# A nanobody at the cysteine-flanked site of a DsbD N-terminal domain

A cysteine marks one edge of this site, an unusual neighbor for a surface made largely of leucine-rich loops. The target is the N-terminal domain of a thiol:disulfide interchange protein, DsbD, from Actinomycetes; proteins of this family pass reducing equivalents between cysteine pairs. The binder is a nanobody. All structures and all outcomes described here are computed; none is measured.

Target sequence: MSPAGRPRAGSAAAAVLLLGAAGCSANPAPTAAAAATYSGGGVTVTLRLAAGEDGRQLLNATFTPEQAGFHLYSVDLPAGGVDGLGLPTRLTVRGGLTADGATRADRPLRTVSPLGLGVELPVYPDGAVTISLPVRRADAGPTEAVVSFGACSEQRCMVPVTDQVIPLGTVG

Starting nanobody, numbered sequentially along the chain: QVQLQESGGGLVQAGGSLRLSCAASGNTSAITLTGWYRQAPGKEREFVAGIKGSSTKYADSVKGRFTISRDNAKNTVYLQMNSLKPEDTAVYYCAAVLRGQDSAYWGQGTQVTVSS

A model of the two together, with the target as the first chain:
């Protein structure tokens, strides 16, 4: 006399459907890494596209001087520098992605004053700096990053890099 | 890159004059700042005079006695030193900073000795 009357309504299937809501729990955000590397002007530039909050993406460019004691300039430095000195660190994007905000740096600025002649230049601390550019999809095509930078130490400056194109492929 | 070569140093009596020259070669059109510095024995290197475009600047200790000037045709910066005193005795260095940069290129220095 088995109670074959246990309905298959095995609401276990309904609980399984409600367990489908478990698919909404704490899943790690997908890694949207497109990595590209450029080396020149005494600096290695590593680019990575990262997923940001609210569907925004960040293009992160880490500028790593290859030798100790070298610094890079503020992203907010004018294009002609201060009295002709310094070269702004720039990160732009074109093609499939487009900029969706201003760049930000992960290091605070400091000041250098060459030869003590009253020119004060905003630079990042020696070593690596990461510049983040919010981006959004413009179309499905491939994306290129474009960077400009110059690295200097107390003793010398490396040859600057201007409008260097770094292909990212189809990303995002 | 630029190379800087100083000349015109030597031994001079107090009250005398010397003219130092800093000849530049290489990427000279990019030079934005040029200056003269000096280092006496046992002392730190100190600013003497600088030129940026048409603007000049002098250390208080040399103002009125020293004149910095530039000849762009010769890629040369001069330091005219008048009314020299024994305390002006030092190695004099030329320094230049290029457009887009912030570190100086330095010459090897020229000795100036002012006897009393």
């Amino acid at each position: 006399m088995s109670p074959a009357g246990r309905p298959r309504a095995g609401s276990a299937a309904a609980a399984v459907l409600l367990l489908g809501a478990a698919g909404c729990s704490a899943n790690p955000a997908p890694t949207a890494a497109a990595a590209a590397t450029y080396s020149g002007g005494g600096v290695t530039v590593t680019l990575r596209l990262a997923a940001g909050e609210d569907g925004r993406q960040l293009l992160n460019a880490t500028f790593t001087p290859e030798q100790a004691g070298f610094h890079l300039y503020s992203v907010d430095l004018p294009a002609g520098g201060v009295d002709g000195l310094g070269l702004p660190t720039r990160l732009t994007v074109r093609g499939g992605l487009t900029a969706d905000g201003a760049t930000r740096a992960d290091r605070p600025l400091r000041t250098v004053s060459p030869l003590g002649l009253g020119v004060e230049l905003p630079v990042y601390p020696d070593g690596a700096v990461t510049i983040s550019l919010p981006v959004r999809r413009a179309d499905a095509g491939p994306t290129e990053a474009v960077v400009s930078f110059g690295a200097c130490s107390e003793q010398r400056c490396m040859v600057p890099v201007t409008d260097q194109v770094i292909p990212l492929g189809t990303v995002g | 890159q630029v190379q800087l070569q100083e000349s015109g140093g030597g031994l001079v009596q107090a009250g005398g004059s010397l003219r130092l020259s800093c000849a530049a070669s290489g990427n000279t059109s990019a030079i934005t700042l040029t200056g003269w510095y000096r280092q006496a024995p046992g002392k730190e290197r100190e600013f003497v005079a600088g030129i940026k475009g048409s603007s000049t600047k002098y250390a208080d200790s040399v103002k009125g006695r020293f004149t910095i000037s530039r000849d762009n045709a010769k890629n040369t910066v001069y330091l005219q030193m008048n009314s020299l005193k024994p305390e002006d005795t030092a190695v004099y260095y030329c320094a230049a900073v290029l457009r887009g940069q912030d570190s100086a290129y330095w010459g090897q220095g020229t000795q100036v000795t002012v006897s009393s």

The edge cysteine is Cys157 of the target. Beside it runs the 153–156 stretch, which offers backbone polar groups. Leu85, Leu115 and Leu117 form the greasy center, Asp83 supplies a negative charge, and His71 and Tyr73 offer polar partners. Each mutant below is compared with the best design so far, at first the starting nanobody.

## Leu115, the His71–Tyr73 corner and Leu117

The first mutation is Ala104→Lys, in CDR3. The mutant is predicted to bind less strongly. Ala104 packs against the target's Leu115, and Lys104 still does, but the binder's Tyr37 loses its hydrogen bond to the Leu115 backbone. A likely reason is that a charged side chain is poorly suited to a leucine surface. The starting design is kept.

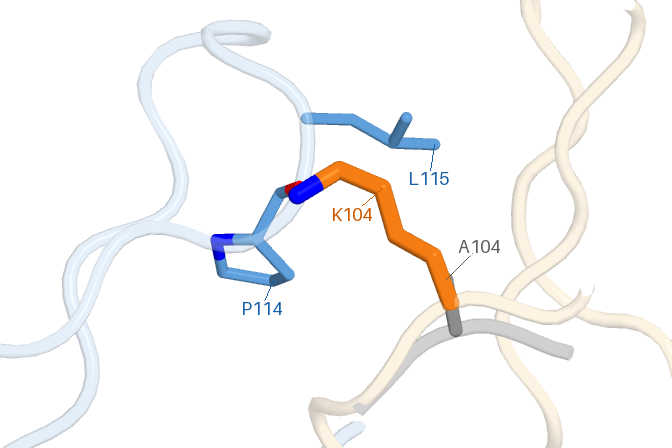
Close-up of Ala104→Lys with target residues Pro114 and Leu115; the old side chain is gray, the new one orange and the target's residues blue. Dashes in these pictures mark polar contacts in a single prediction; a bond that most other predictions lack is treated as absent in the text.

The next mutant combines Gly35→Leu, in CDR1, with Asp102→Phe, in CDR3. Its predicted binding to the target is much worse. Gly35 only grazes Leu115, whereas Asp102 hydrogen-bonds to His71 and Tyr73 of the target. The model gives no trustworthy placement for either new residue. Phenylalanine cannot replace aspartate's polar bonds, which may contribute, but the two mutations are not separated. The starting design stays.

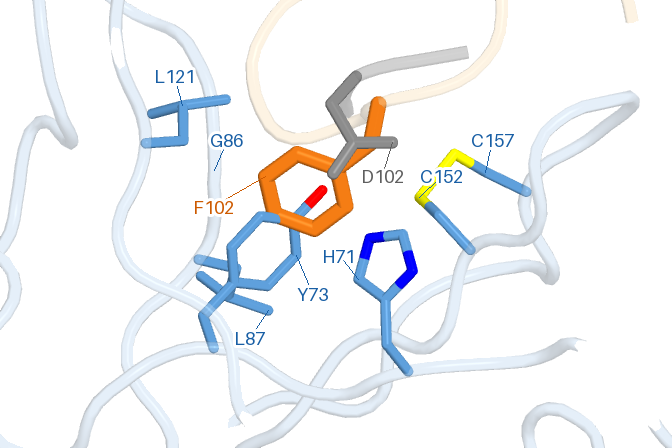
Close-up of Asp102→Phe, laid onto the earlier design's pose, with target residues His71, Tyr73, Gly86, Leu87, Leu121, Cys152 and Cys157.

Lys57→Thr, in CDR2, is scored against the best design so far, and its predicted binding is judged equivalent. Lys57 lies along the target's Leu117; the shorter Thr57 makes only marginal contact there. The lysine's contact with Leu117 therefore seems to contribute little. The mutation is not carried forward.

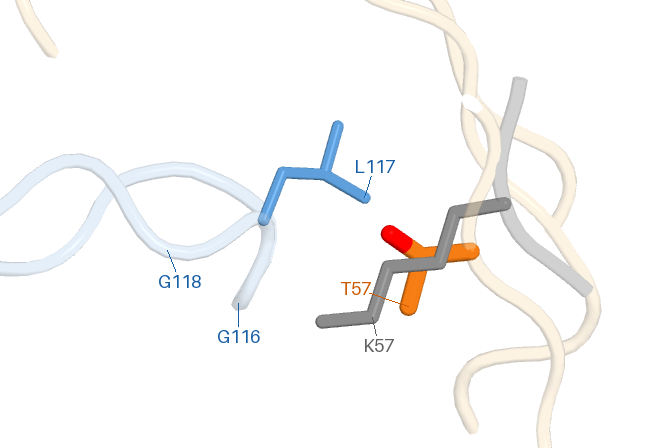
Close-up of Lys57→Thr with target residues Gly116, Leu117 and Gly118.

## From Leu85 to the Cys157 edge

Thr32→Val is in CDR1. Predicted affinity for this mutant goes up. Both side chains rest against the target's Leu85, so the contact list itself does not change. Valine has about the same size as threonine but replaces a hydroxyl with a methyl, probably a better match for leucine. Val32 is carried forward.

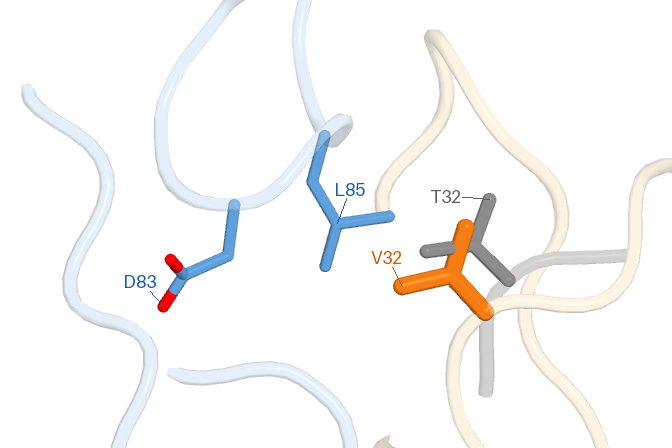
Close-up of Thr32→Val with target residues Asp83 and Leu85.

Gln101→Glu, in CDR3, compared with the best design so far, is predicted to enhance affinity for the target. Gln101 packs against Cys157; Glu101 keeps that contact and adds a backbone-to-backbone hydrogen bond with the target's Gly86. That added bond may explain the gain, although it does not involve the new carboxylate directly. Glu101 joins Val32 in the best design so far.

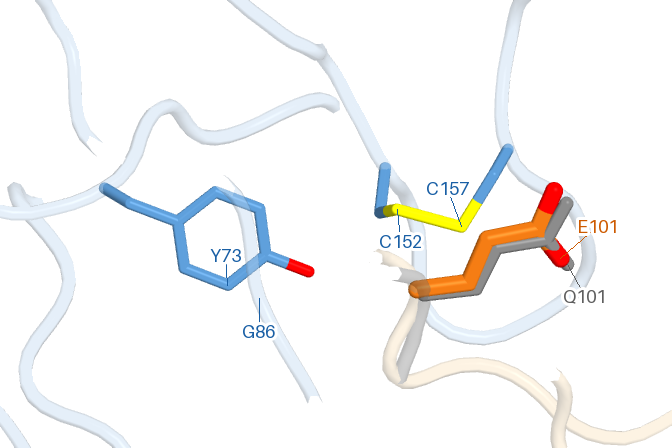
Close-up of Gln101→Glu with target residues Tyr73, Gly86, Cys152 and Cys157.

Ala95→Pro and Ala104→Ile, both in CDR3, are made together. The double mutant is predicted to bind more strongly. Both alanines touch Leu115, and both replacements still do. Ile104 also gains a backbone-to-backbone hydrogen bond with Glu154, and the binder's Ser103 gains one from its side chain to the Ser153 backbone. Larger apolar side chains plausibly cover Leu115 better, but the pair cannot be credited individually. Both mutations are carried forward.

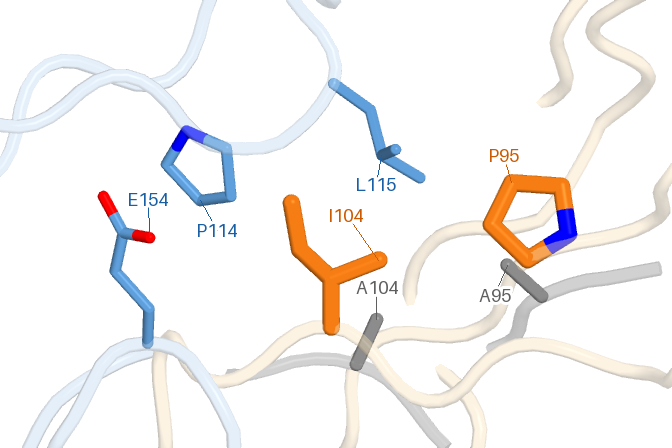
Close-up of Ala95→Pro and Ala104→Ile with target residues Pro114, Leu115 and Glu154.

## The 153–156 backbone and the leucine center

Ser103→Thr, in CDR3, gives a mutant whose predicted binding to the target is about equal. Ser103 uses its side chain to hydrogen-bond to the backbones of Ser153 and Arg156, and packs on Gln155 and Arg156. Thr103 keeps the packing and the Ser153 bond but loses the Arg156 one. Retention of the hydroxyl may be why the change is tolerated. Ser103 stays.

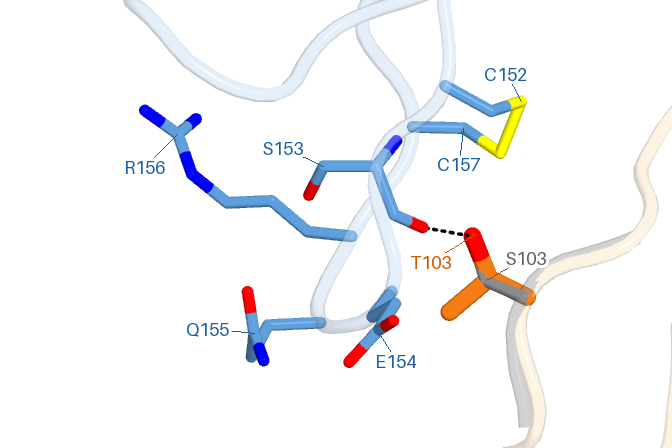
Close-up of Ser103→Thr with target residues Cys152, Ser153, Glu154, Gln155, Arg156 and Cys157.

Val97→Ile, in CDR3, is scored against the best design so far, and its predicted binding is judged worse. Val97 sits among Leu85, Pro114 and Leu115 of the target, and Ile97 touches all three as well. Around it, however, Val32 loses Leu85 and Leu33 loses Pro114. The extra bulk may disturb these neighbors. Val97 is retained.

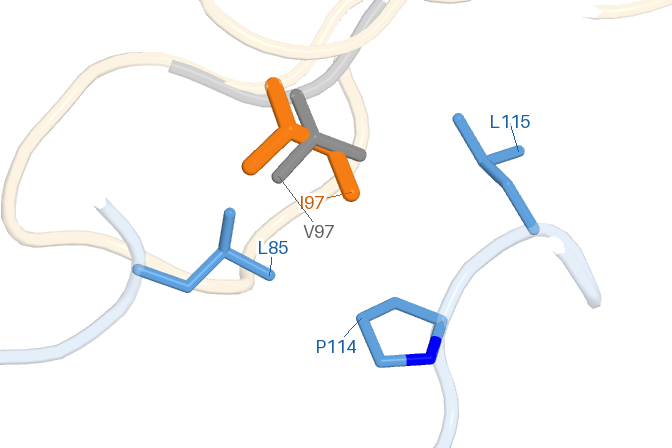
Close-up of Val97→Ile with target residues Leu85, Pro114 and Leu115.

Leu33→Val, in CDR1, is paired with Tyr105→Thr, in CDR3. Predicted affinity for the mutant goes down sharply. Leu33 reaches Leu85, Pro114 and Leu117; Val33 touches only Leu115. Tyr105 lies at the margin near Cys157, and Thr105 makes no lasting contact. The smaller valine probably fills the leucine center less well, though the pair leaves each share uncertain. Neither mutation is kept.

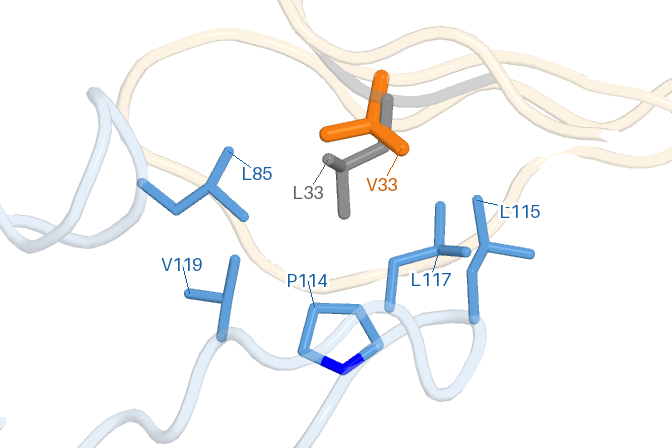
Close-up of Leu33→Val with target residues Leu85, Pro114, Leu115, Leu117 and Val119.

Glu101→Ile, compared with the best design so far, is predicted to reduce affinity for the target greatly. Glu101 packs on Cys157 and bonds through its backbone to Gly86; the position of Ile101 cannot be modelled reliably, so its contacts are unknown. Exchanging a charged side chain for an apolar one seems unsuited to this edge. Glu101 remains.

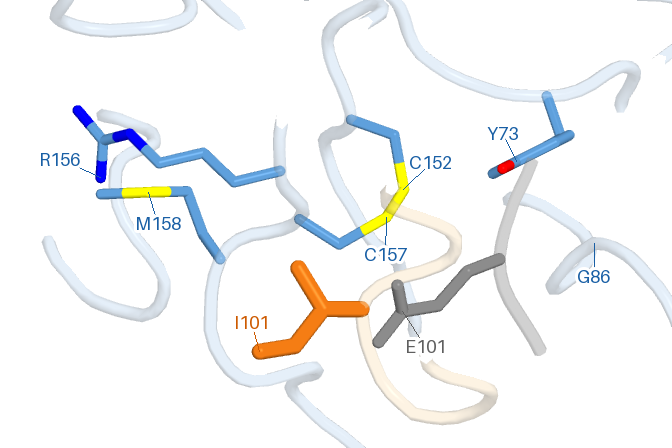
Close-up of Glu101→Ile, laid onto the earlier design's pose, with target residues Tyr73, Gly86, Cys152, Arg156, Cys157 and Met158.

## Asp83 and the loops around it

Lys52→Asp is in CDR2. The mutant is expected to bind less strongly. Lys52 forms a salt bridge with the target's Asp83; Asp52 puts a second negative charge near it. Repulsion in place of attraction is the likely reason. Lys52 is kept.

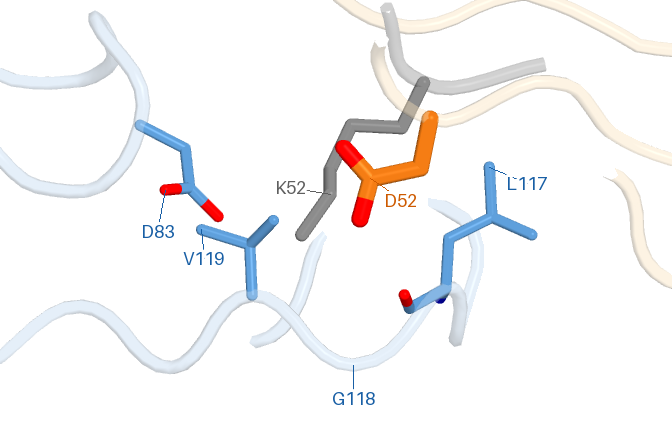
Close-up of Lys52→Asp with target residues Asp83, Leu117, Gly118 and Val119.

Val97→Met and Gly100→Met, both in CDR3, are combined. The double mutant is predicted to bind the target much worse. Met97 keeps all three of valine's contacts. Met100 preserves the backbone-to-backbone bond with Gly84 and even adds packing on Leu87 and Pro160, yet Leu33 loses Pro114 and Ile104 loses its bond to Glu154. Two bulkier side chains may be hard to accommodate, but their effects are not separated. The best design so far is unchanged.

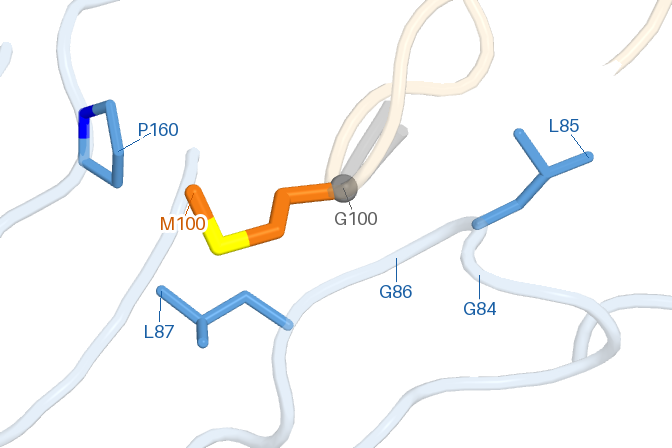
Close-up of Gly100→Met with target residues Gly84, Leu85, Gly86, Leu87 and Pro160.

Leu33→Ile and Tyr105→Pro are scored together against the best design so far, and their predicted binding is judged far worse. Ile33 touches Leu115 and Leu117 but gives up leucine's contacts with Leu85 and Pro114. Pro105 has no stable partner, and Glu101 loses its Gly86 bond. Isoleucine's different branching may fit poorly, with the proline's share unresolved. Both original residues stay.

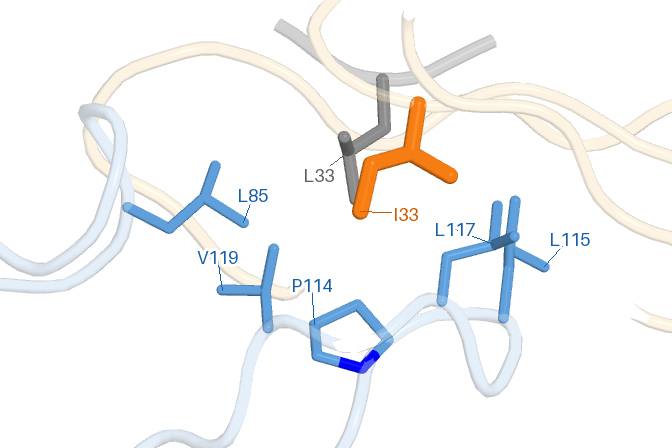
Close-up of Leu33→Ile with target residues Leu85, Pro114, Leu115, Leu117 and Val119.

Ser103→Asp returns to the 153–156 stretch. Predicted affinity for the mutant goes down by a large margin. Ser103 bonds to the Ser153 and Arg156 backbones; no dependable placement emerges for Asp103. Aspartate lacks the hydroxyl shared by serine and threonine and brings a negative charge, a plausible reason for the loss. Ser103 is retained.

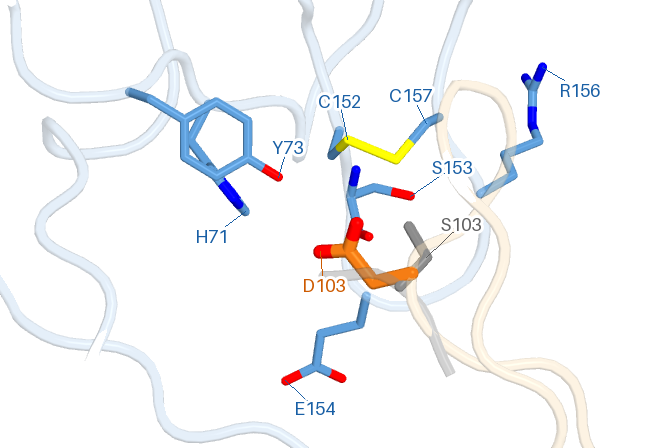
Close-up of Ser103→Asp, laid onto the earlier design's pose, with target residues His71, Tyr73, Cys152, Ser153, Glu154, Arg156 and Cys157.

## Leu33 and the CDR3 rim

Leu33→Phe, now tested alone and compared with the best design so far, is predicted to reduce affinity for the target greatly. Phe33 keeps Leu85 and Leu117 and gains Val119, but loses Pro114, while Lys57 loses both its contacts, with Gly116 and Leu117. The bulky aromatic ring probably crowds this position. Leu33 stays.

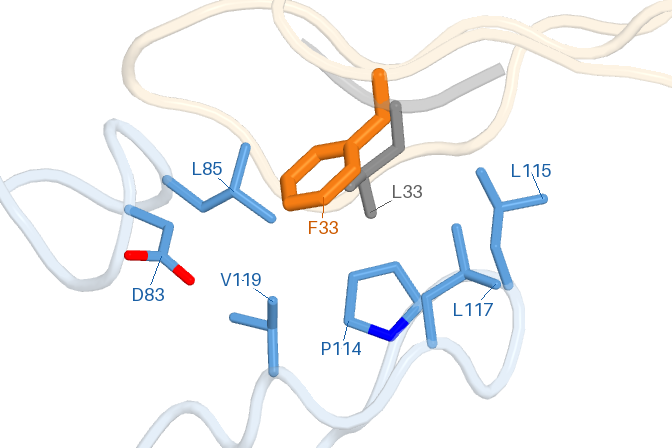
Close-up of Leu33→Phe with target residues Asp83, Leu85, Pro114, Leu115, Leu117 and Val119.

Glu101→Val gives a mutant that is predicted to bind much less strongly. Val101 still packs on Cys157, but the backbone bond with Gly86 disappears, as does Tyr37's bond to the Leu115 backbone. As with isoleucine, an apolar side chain seems a poor substitute here. Glu101 is kept.

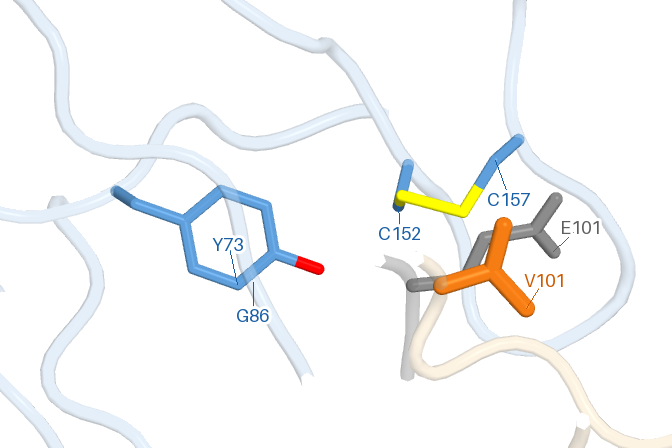
Close-up of Glu101→Val with target residues Tyr73, Gly86, Cys152 and Cys157.

Gly100→His gives a mutant that is predicted to bind the target about equally well. Gly100 contributes a backbone-to-backbone bond with Gly84, and His100 preserves it. Since the imidazole adds no listed contact, the unchanged backbone bond may account for the tolerance. The mutation is not adopted.

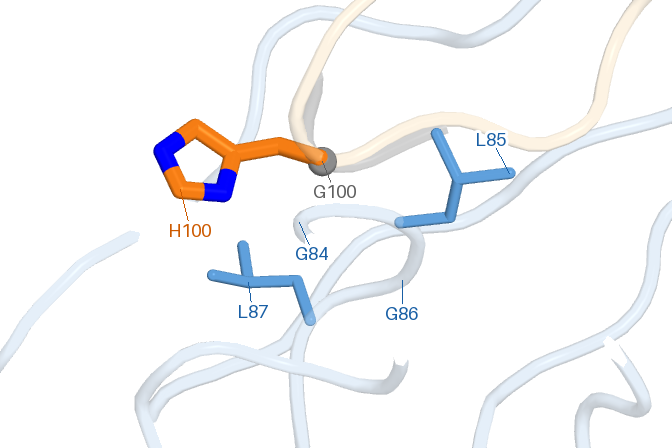
Close-up of Gly100→His with target residues Gly84, Leu85, Gly86 and Leu87.

Tyr105→Arg is scored against the best design so far, and its predicted binding is judged equivalent. Tyr105 only skims Gln155, Arg156 and Cys157, and Arg105 has no steady contact. Ser103 also loses its two side-chain bonds, so the contacts do not fully explain the unchanged result. The tyrosine itself appears dispensable. It remains in place.

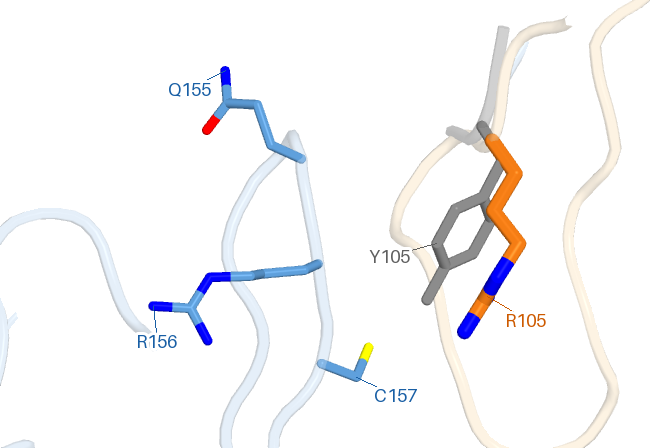
Close-up of Tyr105→Arg with target residues Gln155, Arg156 and Cys157.

The overall best design carries Thr32→Val, Ala95→Pro, Gln101→Glu and Ala104→Ile, and is predicted to bind far better than the start.

Final nanobody sequence: QVQLQESGGGLVQAGGSLRLSCAASGNTSAIVLTGWYRQAPGKEREFVAGIKGSSTKYADSVKGRFTISRDNAKNTVYLQMNSLKPEDTAVYYCPAVLRGEDSIYWGQGTQVTVSS

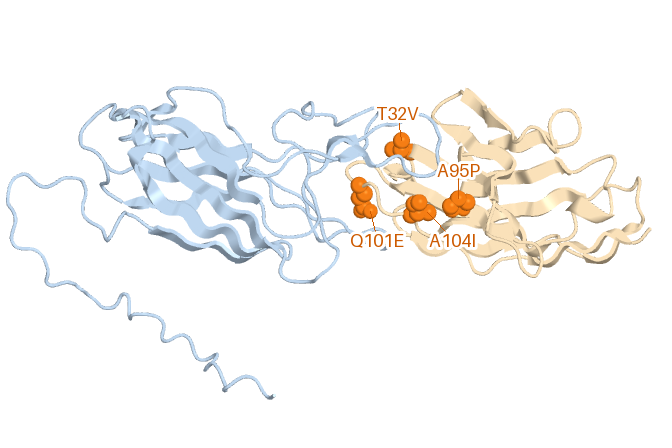
The whole final complex, with the target pale blue, the binder pale orange and the side chains that differ from the start shown as orange spheres.

## What this target wants from a binder

The predictions favor a close-fitting apolar center. Leucine at 33 is preferred to phenylalanine, and probably to valine or isoleucine, though those two were tested only alongside changes at 105. Valine suits 32, against Leu85, and 97, where isoleucine is worse and methionine looks unpromising in a pair. Facing Leu115, proline at 95 and isoleucine at 104 are predicted to help as a pair, while lysine at 104 is predicted to hurt.

Around that center, polarity matters. Position 52 needs a positive charge for Asp83, not a negative one. Glutamate is favored at 101, beside Cys157, where valine and isoleucine are strongly disfavored. Position 103 wants a small hydroxyl side chain, serine or threonine, not aspartate. Asp102 is best left to bond with His71 and Tyr73, although its replacement was tested only in a pair.

Positions 57, 100 and 105 offer some freedom: threonine, histidine and arginine, respectively, leave predicted affinity about the same. That freedom has limits, since methionine at 100 and threonine or proline at 105 appear only in pairs that are predicted to fare much worse.